Minibinder variants against a Nocardia DUF4913 domain-containing protein

The site on this DUF4913 domain-containing protein from Nocardia posed a problem of mixed chemistry. Its helices placed valine, isoleucine and tryptophan side chains next to polar and charged ones, and a long stretch rich in proline, aspartate and glutamate ran toward the C-terminus. Covering nonpolar surface is generally favorable, but any polar group covered along with it loses water and needs a new partner. All structures and binding changes described here came from computational prediction, and none was measured in an experiment.

Target sequence: MTETPQEQQIPTYKNVVEFVENYLSVVYRRQVSDLSDTVWCPEWWNHTEAIARLDAVWRAWEHLRQDGATGMSVWFLDHADKHMAVLLDPKGPFKYCSVRNGHKDMLIPLPLTAPPHGMFSNPADNSEPADPEPTDPEPAENLQSAGSEARR

Starting minibinder: MSAPDRLLLAAMMLVALLRQGKRGSRRAKRRYERTIREAMRELGFTPEERREVFREIERAAREKNPKEFTALLNSLFDKIEAAQERAARRR

Here is the predicted structure of the unmutated complex.
Amino acid sequence: MTETPQEQQIPTYKNVVEFVENYLSVVYRRQVSDLSDTVWCPEWWNHTEAIARLDAVWRAWEHLRQDGATGMSVWFLDHADKHMAVLLDPKGPFKYCSVRNGHKDMLIPLPLTAPPHGMFSNPADNSEPADPEPTDPEPAENLQSAGSEARR
Amino acid sequence: MSAPDRLLLAAMMLVALLRQGKRGSRRAKRRYERTIREAMRELGFTPEERREVFREIERAAREKNPKEFTALLNSLFDKIEAAQERAARRR
């Protein structure tokens, strides 16, 4: 959205964590026991995909609930159901997790091969910076105190 | 997406990536760090406020106890909100 967001209303929930805890988990109930065909991770915030999907679901909720005629129906059909079907799928991001055993960090990033040189030549690519590989610290905002490969 | 929204999402993504250790993409960590810095500058955070946000991200990323982690994540969000309010009053 280009110009209207500057007049954005105060959200009902301060962040996606509050939305999930106080709205989604209460109204979107599913059987997620070890005997079901669904999976769930109680520590969903350890999954980048779950963060991204549920953040999108929350923001769509904040927007769509303002349309009293069809907003919530659109939210369920186009947002909540779609994203939750992925998350609850035993082959999805929570595959190795369960309510009983918690979060298991077993999935890895998708393996990639770089495309052939020149395949995607357009003006936008000419403006994209190469990966920065500076190991030099950025003093004010550097994560050097993390103490692992997480540092830049 | 607005700067506050970008900041919150990117902070959560960075915390999750840092907790993945070597399984987390180094390129993705740098991208979210950049996103966080840009959003904080757009919002008018001081250098000290920006450093505090990154300290809180690192604290949450290092926490192994799930109960303590949740408390640290909430603390991070509270500090971001407070810094946003201070920055808004400065403008």

In the starting model, binder helix 1 lay across the target's helices, with its M12 among target V16, V17, W44 and I51. Binder helix 4 reached target K14, N15, V17 and W45, while helices 2 and 3 touched the C-terminal stretch. Each step below made one or more swaps in the binder and was compared with the current lead, meaning the best design up to that point.

Step 1. L9Q left predicted binding about the same. Leucine at this helix 1 position had rested against target D55, which glutamine only grazed. The binder shifted, so that its M12 left target W44 and its F77 left target N15 and V17, which its L73 and F69 took up. Leucine against an acidic side chain is no special match, so perhaps little was given up. The swap was not kept.

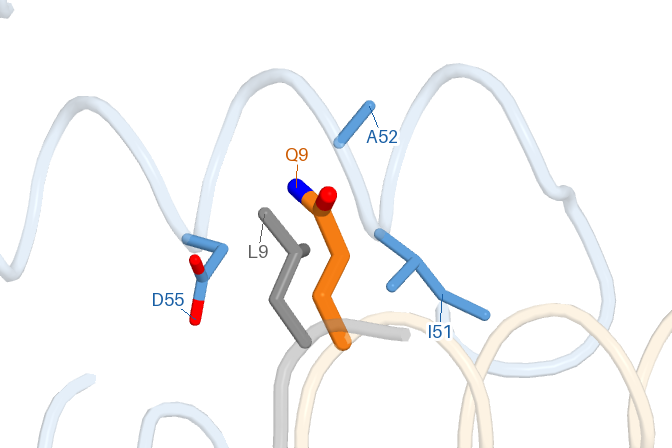
L9Q is shown near target I51, A52 and D55, with the old side chain in gray, the new one in orange and target residues in blue. Throughout, dashed lines are the polar contacts of just the one model drawn; the description keeps to bonds found in a majority of the models.

Step 2. L9V+K22Q ranked worse than the current lead and was dropped. Binder L9 had touched target D55, and K22, in the loop after helix 1, had lain against target E149. The variant could not be placed reliably on the target, so its contacts were unknown. Valine suits a helix less well than leucine, and K22Q removed a positive charge near an acidic residue. Either could have been responsible.

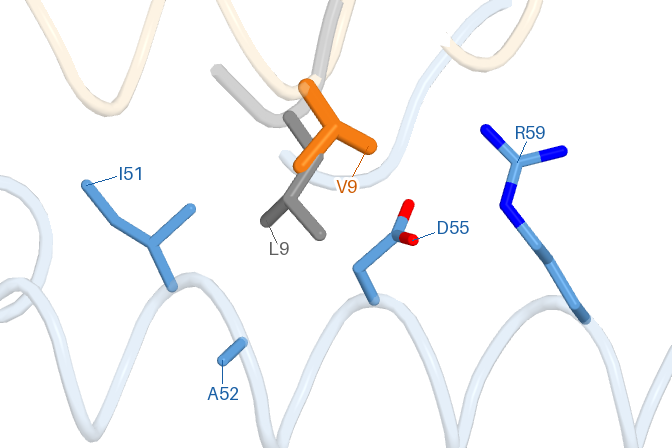
Binder swap L9V is shown with target I51, A52, D55 and R59.

Step 3. R51I made no appreciable difference to the ranking. Neither arginine nor isoleucine at this helix 3 position held a lasting contact with the target. The pose moved, bringing binder R19 onto target W45 and putting binder L73 in place of F77 against target V17, while binder M12 lost target W44. A neutral result was consistent with a position outside the interface in this pose, and arginine stayed.

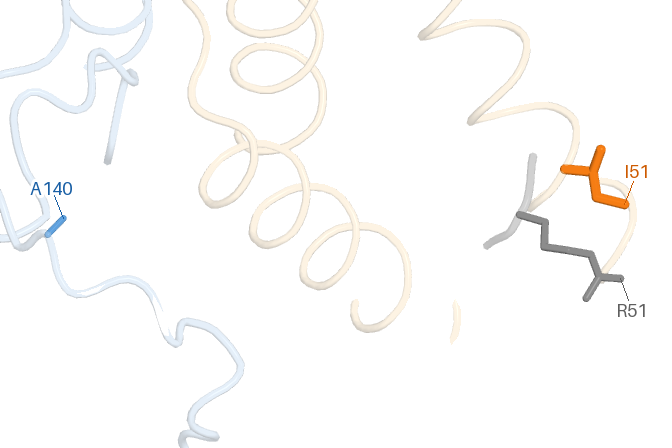
Binder swap R51I is shown with target A140.

Step 4. E33R+R41K was expected neither to help nor to hurt. Both positions lay on helix 2. Binder E33 had just brushed target L143, its arginine replacement found no consistent partner, and position 41 had none before or after. Reversing a negative charge might seem suited to an acidic target, but the binder shifted without a salt bridge forming there. The pair was not carried forward.

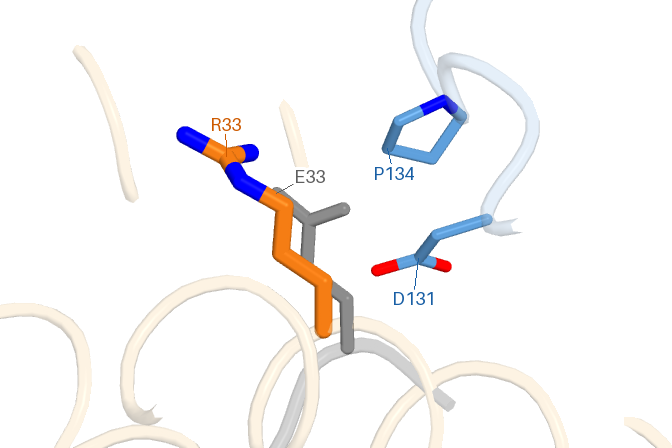
E33R is shown with target D131 and P134, with the old binder laid onto the new pose.

Step 5. E58F was predicted to diminish binding. The glutamate, on binder helix 3, had leaned on target L143. Phenylalanine could look like the more natural neighbor for a leucine, yet the variant had no dependable bound arrangement, so contacts could not explain the loss. One possibility was that the position needed a flexible, polar side chain more than a rigid ring. Glutamate was retained.

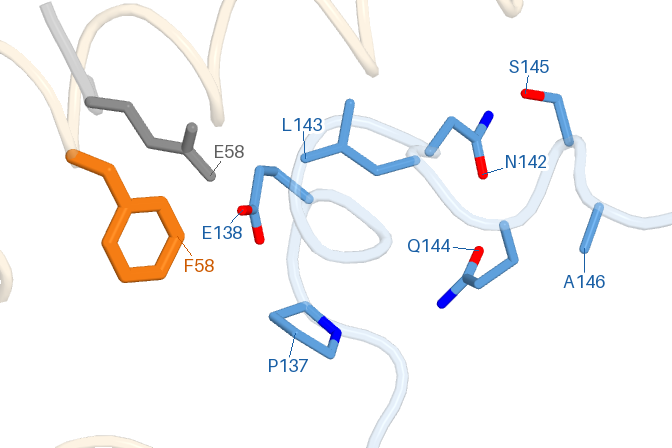
E58F is shown with the target's C-terminal stretch, including P137, E138, L143 and Q144.

Step 6. L9W+T70L gave a poorer predicted binder and was set aside. In the current lead, L9 met target D55, and T70 on helix 4 made only glancing contact with target W45. The variant's placement was too uncertain to read. Tryptophan may have been too bulky for the space between the binder and target helices, but its effect could not be separated from that of T70L.

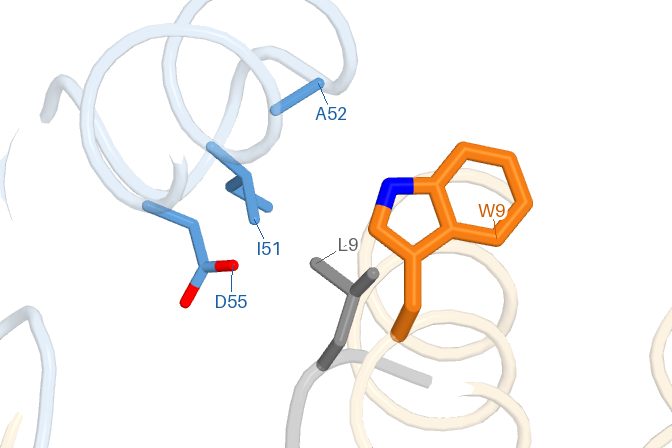
Binder swap L9W is shown beside target I51, A52 and D55.

Step 7. L17Q+E58N ranked far worse, leaving the current lead in place. Binder L17 on helix 1 had sat against target T48, and binder E58 against target L143. No trustworthy pose emerged after the swaps. Glutamine may have covered the threonine's methyl group less well than leucine, and asparagine is shorter than glutamate and less at home in a helix. Together with step 5, this suggested caution at position 58, although the share due to L17Q remained unknown.

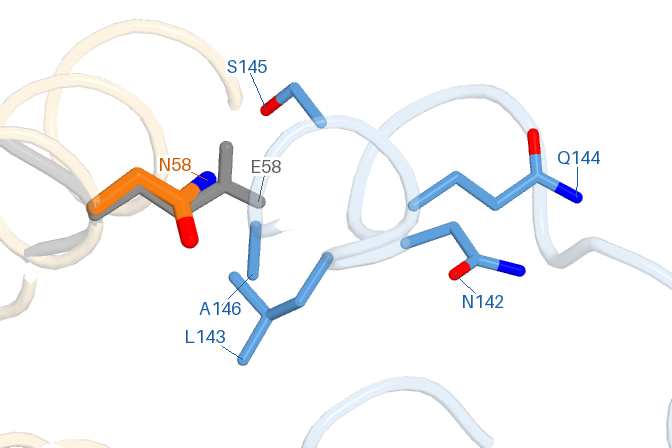
E58N is shown with target N142 through A146, with the variant laid onto the earlier design's pose.

Step 8. K29Q+R30Q ranked about level with the current lead. On binder helix 2, K29 had touched target A150, whereas R30 had no regular partner. The pose shifted, and neither glutamine engaged the target in a sustained way. Neither original residue had formed a salt bridge with the target, which may explain why their charges were dispensable in this design. The swaps were not kept.

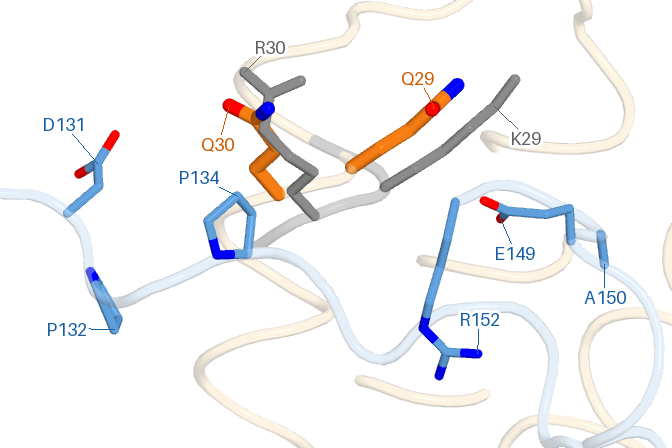
K29Q+R30Q is shown with target D131, P132, P134, E149, A150 and R152.

Step 9. L8Q was predicted to boost binding greatly. Leucine at this helix 1 position had only skimmed target K14, N15 and R59. Glutamine hydrogen-bonded to the backbone of K14 and to R59, and settled against N15. The binder moved, and its F77 lost target V17. An amide can both donate and accept hydrogen bonds, so it probably satisfied polar groups to which leucine offered nothing. As the only swap, L8Q accounted for the gain, and this variant became the current lead.

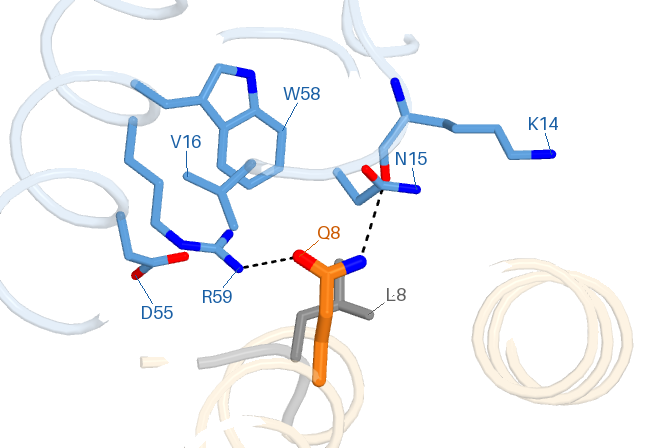
L8Q is shown among target K14, N15, V16, D55, W58 and R59.

Step 10. R27M+F54W was expected to make a stronger binder. Position 27 on helix 2 had no persistent target contact as either residue. On helix 3, F54 had also lacked one, but tryptophan reached target P139 and L143, and in the altered pose binder P66 gained contact with target E43. The broad indole ring is a good partner for proline and leucine, which made F54W a plausible source of the gain, though it was not tested alone. Both swaps joined L8Q in the current lead.

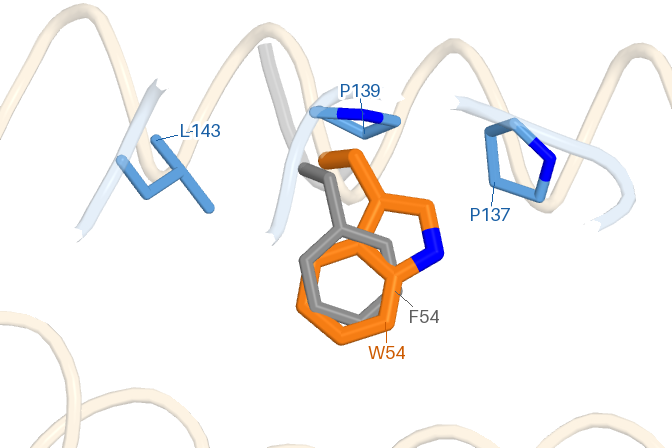
F54W is shown with target P137, P139 and L143, with the old binder laid onto the new pose.

Step 11. K29I+E33K ranked better, and both helix 2 swaps were carried forward. Binder position 29 stayed marginal, trading a faint touch on target S148 for one on E141. Binder E33 had lacked a stable partner, whereas lysine lay along target E138, formed a salt bridge with it and hydrogen-bonded to the backbone of target P139. As the pose adjusted, binder R30 formed a salt bridge with target E141 and binder L18 met target P139, while binder W54 left target L143. Charge pairing with the acidic stretch probably contributed, but neither swap was isolated. Arginine at position 33 had brought no gain in step 4, so the particular side chain, the partner swap or the intervening changes may also have mattered.

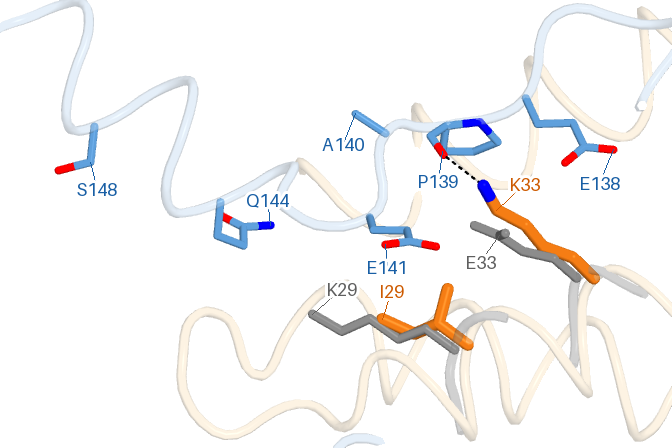
K29I+E33K is shown with target E138, P139, A140, E141, Q144 and S148.

Step 12. R19L+F77M was expected to hurt binding and was rejected. Binder R19 on helix 1 had hydrogen-bonded to target N46, and leucine lay against target W45 instead. On helix 4, F77 had covered target N15, while methionine scarcely reached target K14. Binder Q8 also lost its hydrogen bonds and its contact with target N15. New contacts elsewhere, including a salt bridge from binder R37 to target D131, apparently did not make up for the disrupted polar network. The cost could not be assigned to either swap.

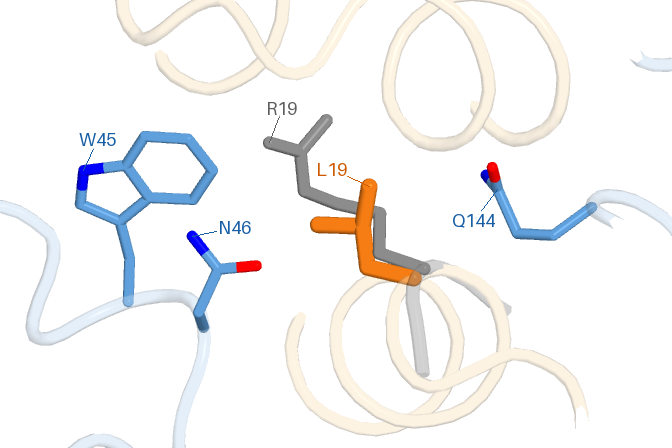
Binder swap R19L is shown with target W45, N46 and Q144.

Step 13. With M1R+K64H, the design was expected to be a weaker binder. At the binder's N-terminus, methionine had lightly touched target D55 and R59. Arginine formed a salt bridge with D55 but also brought its positive charge close to that of R59. In the loop after helix 3, histidine lost the hydrogen bond that binder K64 had made to target Q144. Some contacts appeared elsewhere, but binder Q8 slipped off target N15, and binder M12 off target V17 and W44. Repulsion, the missing hydrogen bond or the looser fit of helix 1 could have outweighed the new salt bridge. Neither swap was kept.

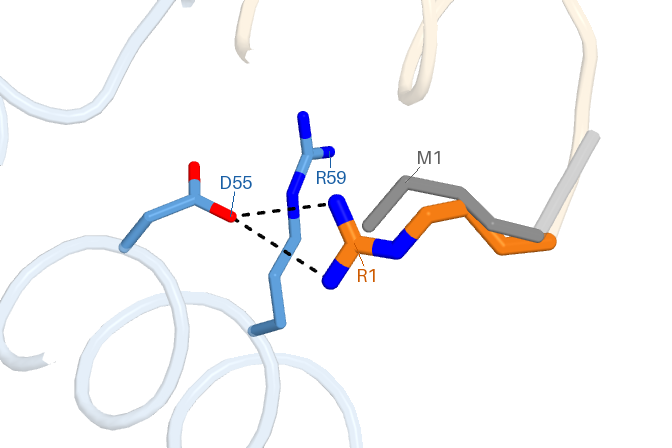
Binder swap M1R is shown beside target D55 and R59.

Step 14. M12G was predicted to diminish binding sharply. The methionine had extended from helix 1 into a nonpolar cluster formed by target V16, V17, W44, W45 and I51. Glycine, having no side chain, kept only a trace of contact with I51. Binder Q8 gained contact with target W58 and binder K22 formed a salt bridge with target D105, without rescuing the design. The swap most likely left the hydrophobic patch unfilled, and glycine may also have destabilized the helix. Methionine stayed.

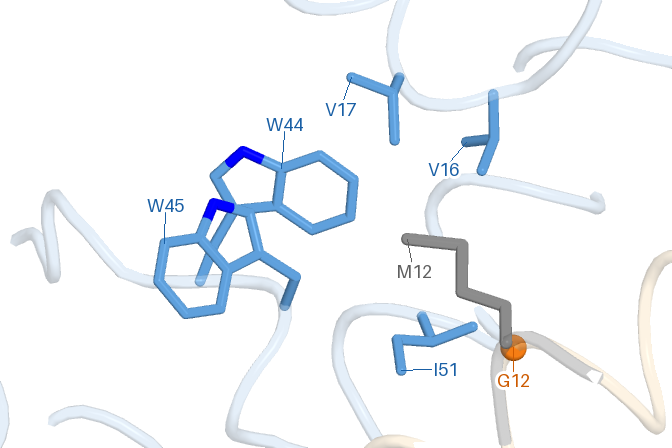
M12G is shown among target V16, V17, W44, W45 and I51.

Step 15. A16I+F77Y produced a far poorer predicted binder and was discarded. Alanine on helix 1 had sat just within reach of target W45, N46, T48 and I51, and isoleucine pressed against N46, T48 and I51. Tyrosine on helix 4 met target N15, as phenylalanine had. Meanwhile binder M12 lost target V17, and binder R19 lost its hydrogen bond to target N46. The branched isoleucine may have wedged helix 1 away from those partners, although a cost from the tyrosine hydroxyl could not be excluded.

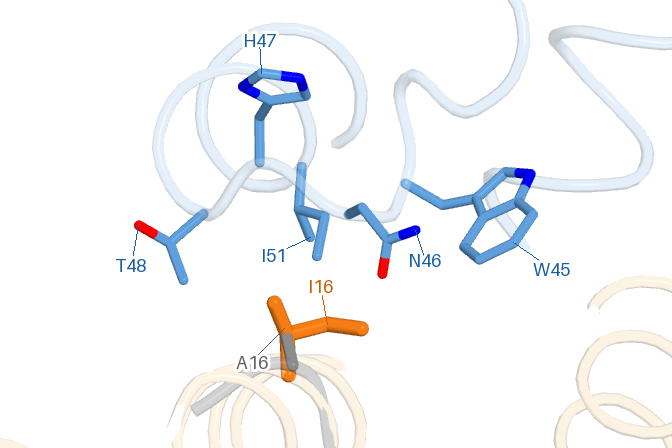
A16I is shown with target W45, N46, H47, T48 and I51.

The best design overall was the one from step 11, carrying L8Q+R27M+K29I+E33K+F54W. It ranked far better than the start, and its interface was predicted with confidence.

Final minibinder: MSAPDRLQLAAMMLVALLRQGKRGSRMAIRRYKRTIREAMRELGFTPEERREVWREIERAAREKNPKEFTALLNSLFDKIEAAQERAARRR

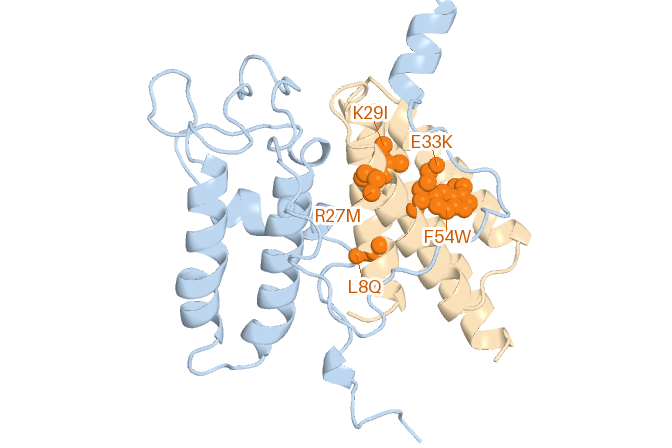
The whole final complex is shown with the target in pale blue, the binder in pale orange and the side chains that differ from the start as orange spheres.

On binder helix 1, the predictions favored a nonpolar center with polar edges. Binder M12 filled the patch formed by target V16, V17, W44, W45 and I51, with binder M13 and L17 covering target T48. The clearest gain came from an amide at binder position 8, hydrogen-bonded to the target's K14 backbone and R59. Binder D5 also paired with target R59, and binder R19 with target N46. Alongside them, the aromatic F69 and F77 of binder helix 4 rested on target W45 and N15.

Along the target's acidic, proline-rich stretch, the predictions favored positive side chains and a large aromatic ring. In the final model, binder R30 paired with target E141, binder K33 and R37 with target E138, binder R34 with target D131, and binder R50 with target D136. Binder W54 lay against target D136, E138 and P139, and binder K64 hydrogen-bonded to target Q144.

Single swaps argued against stripping the side chain from binder position 12 or putting phenylalanine at 58. Less certainly, because the swaps came in pairs, the predictions disfavored added bulk at 16, valine or tryptophan at 9, a polar residue at 17, replacement of F77, loss of the hydrogen bonds from 19 and 64, and a positive charge beside target R59.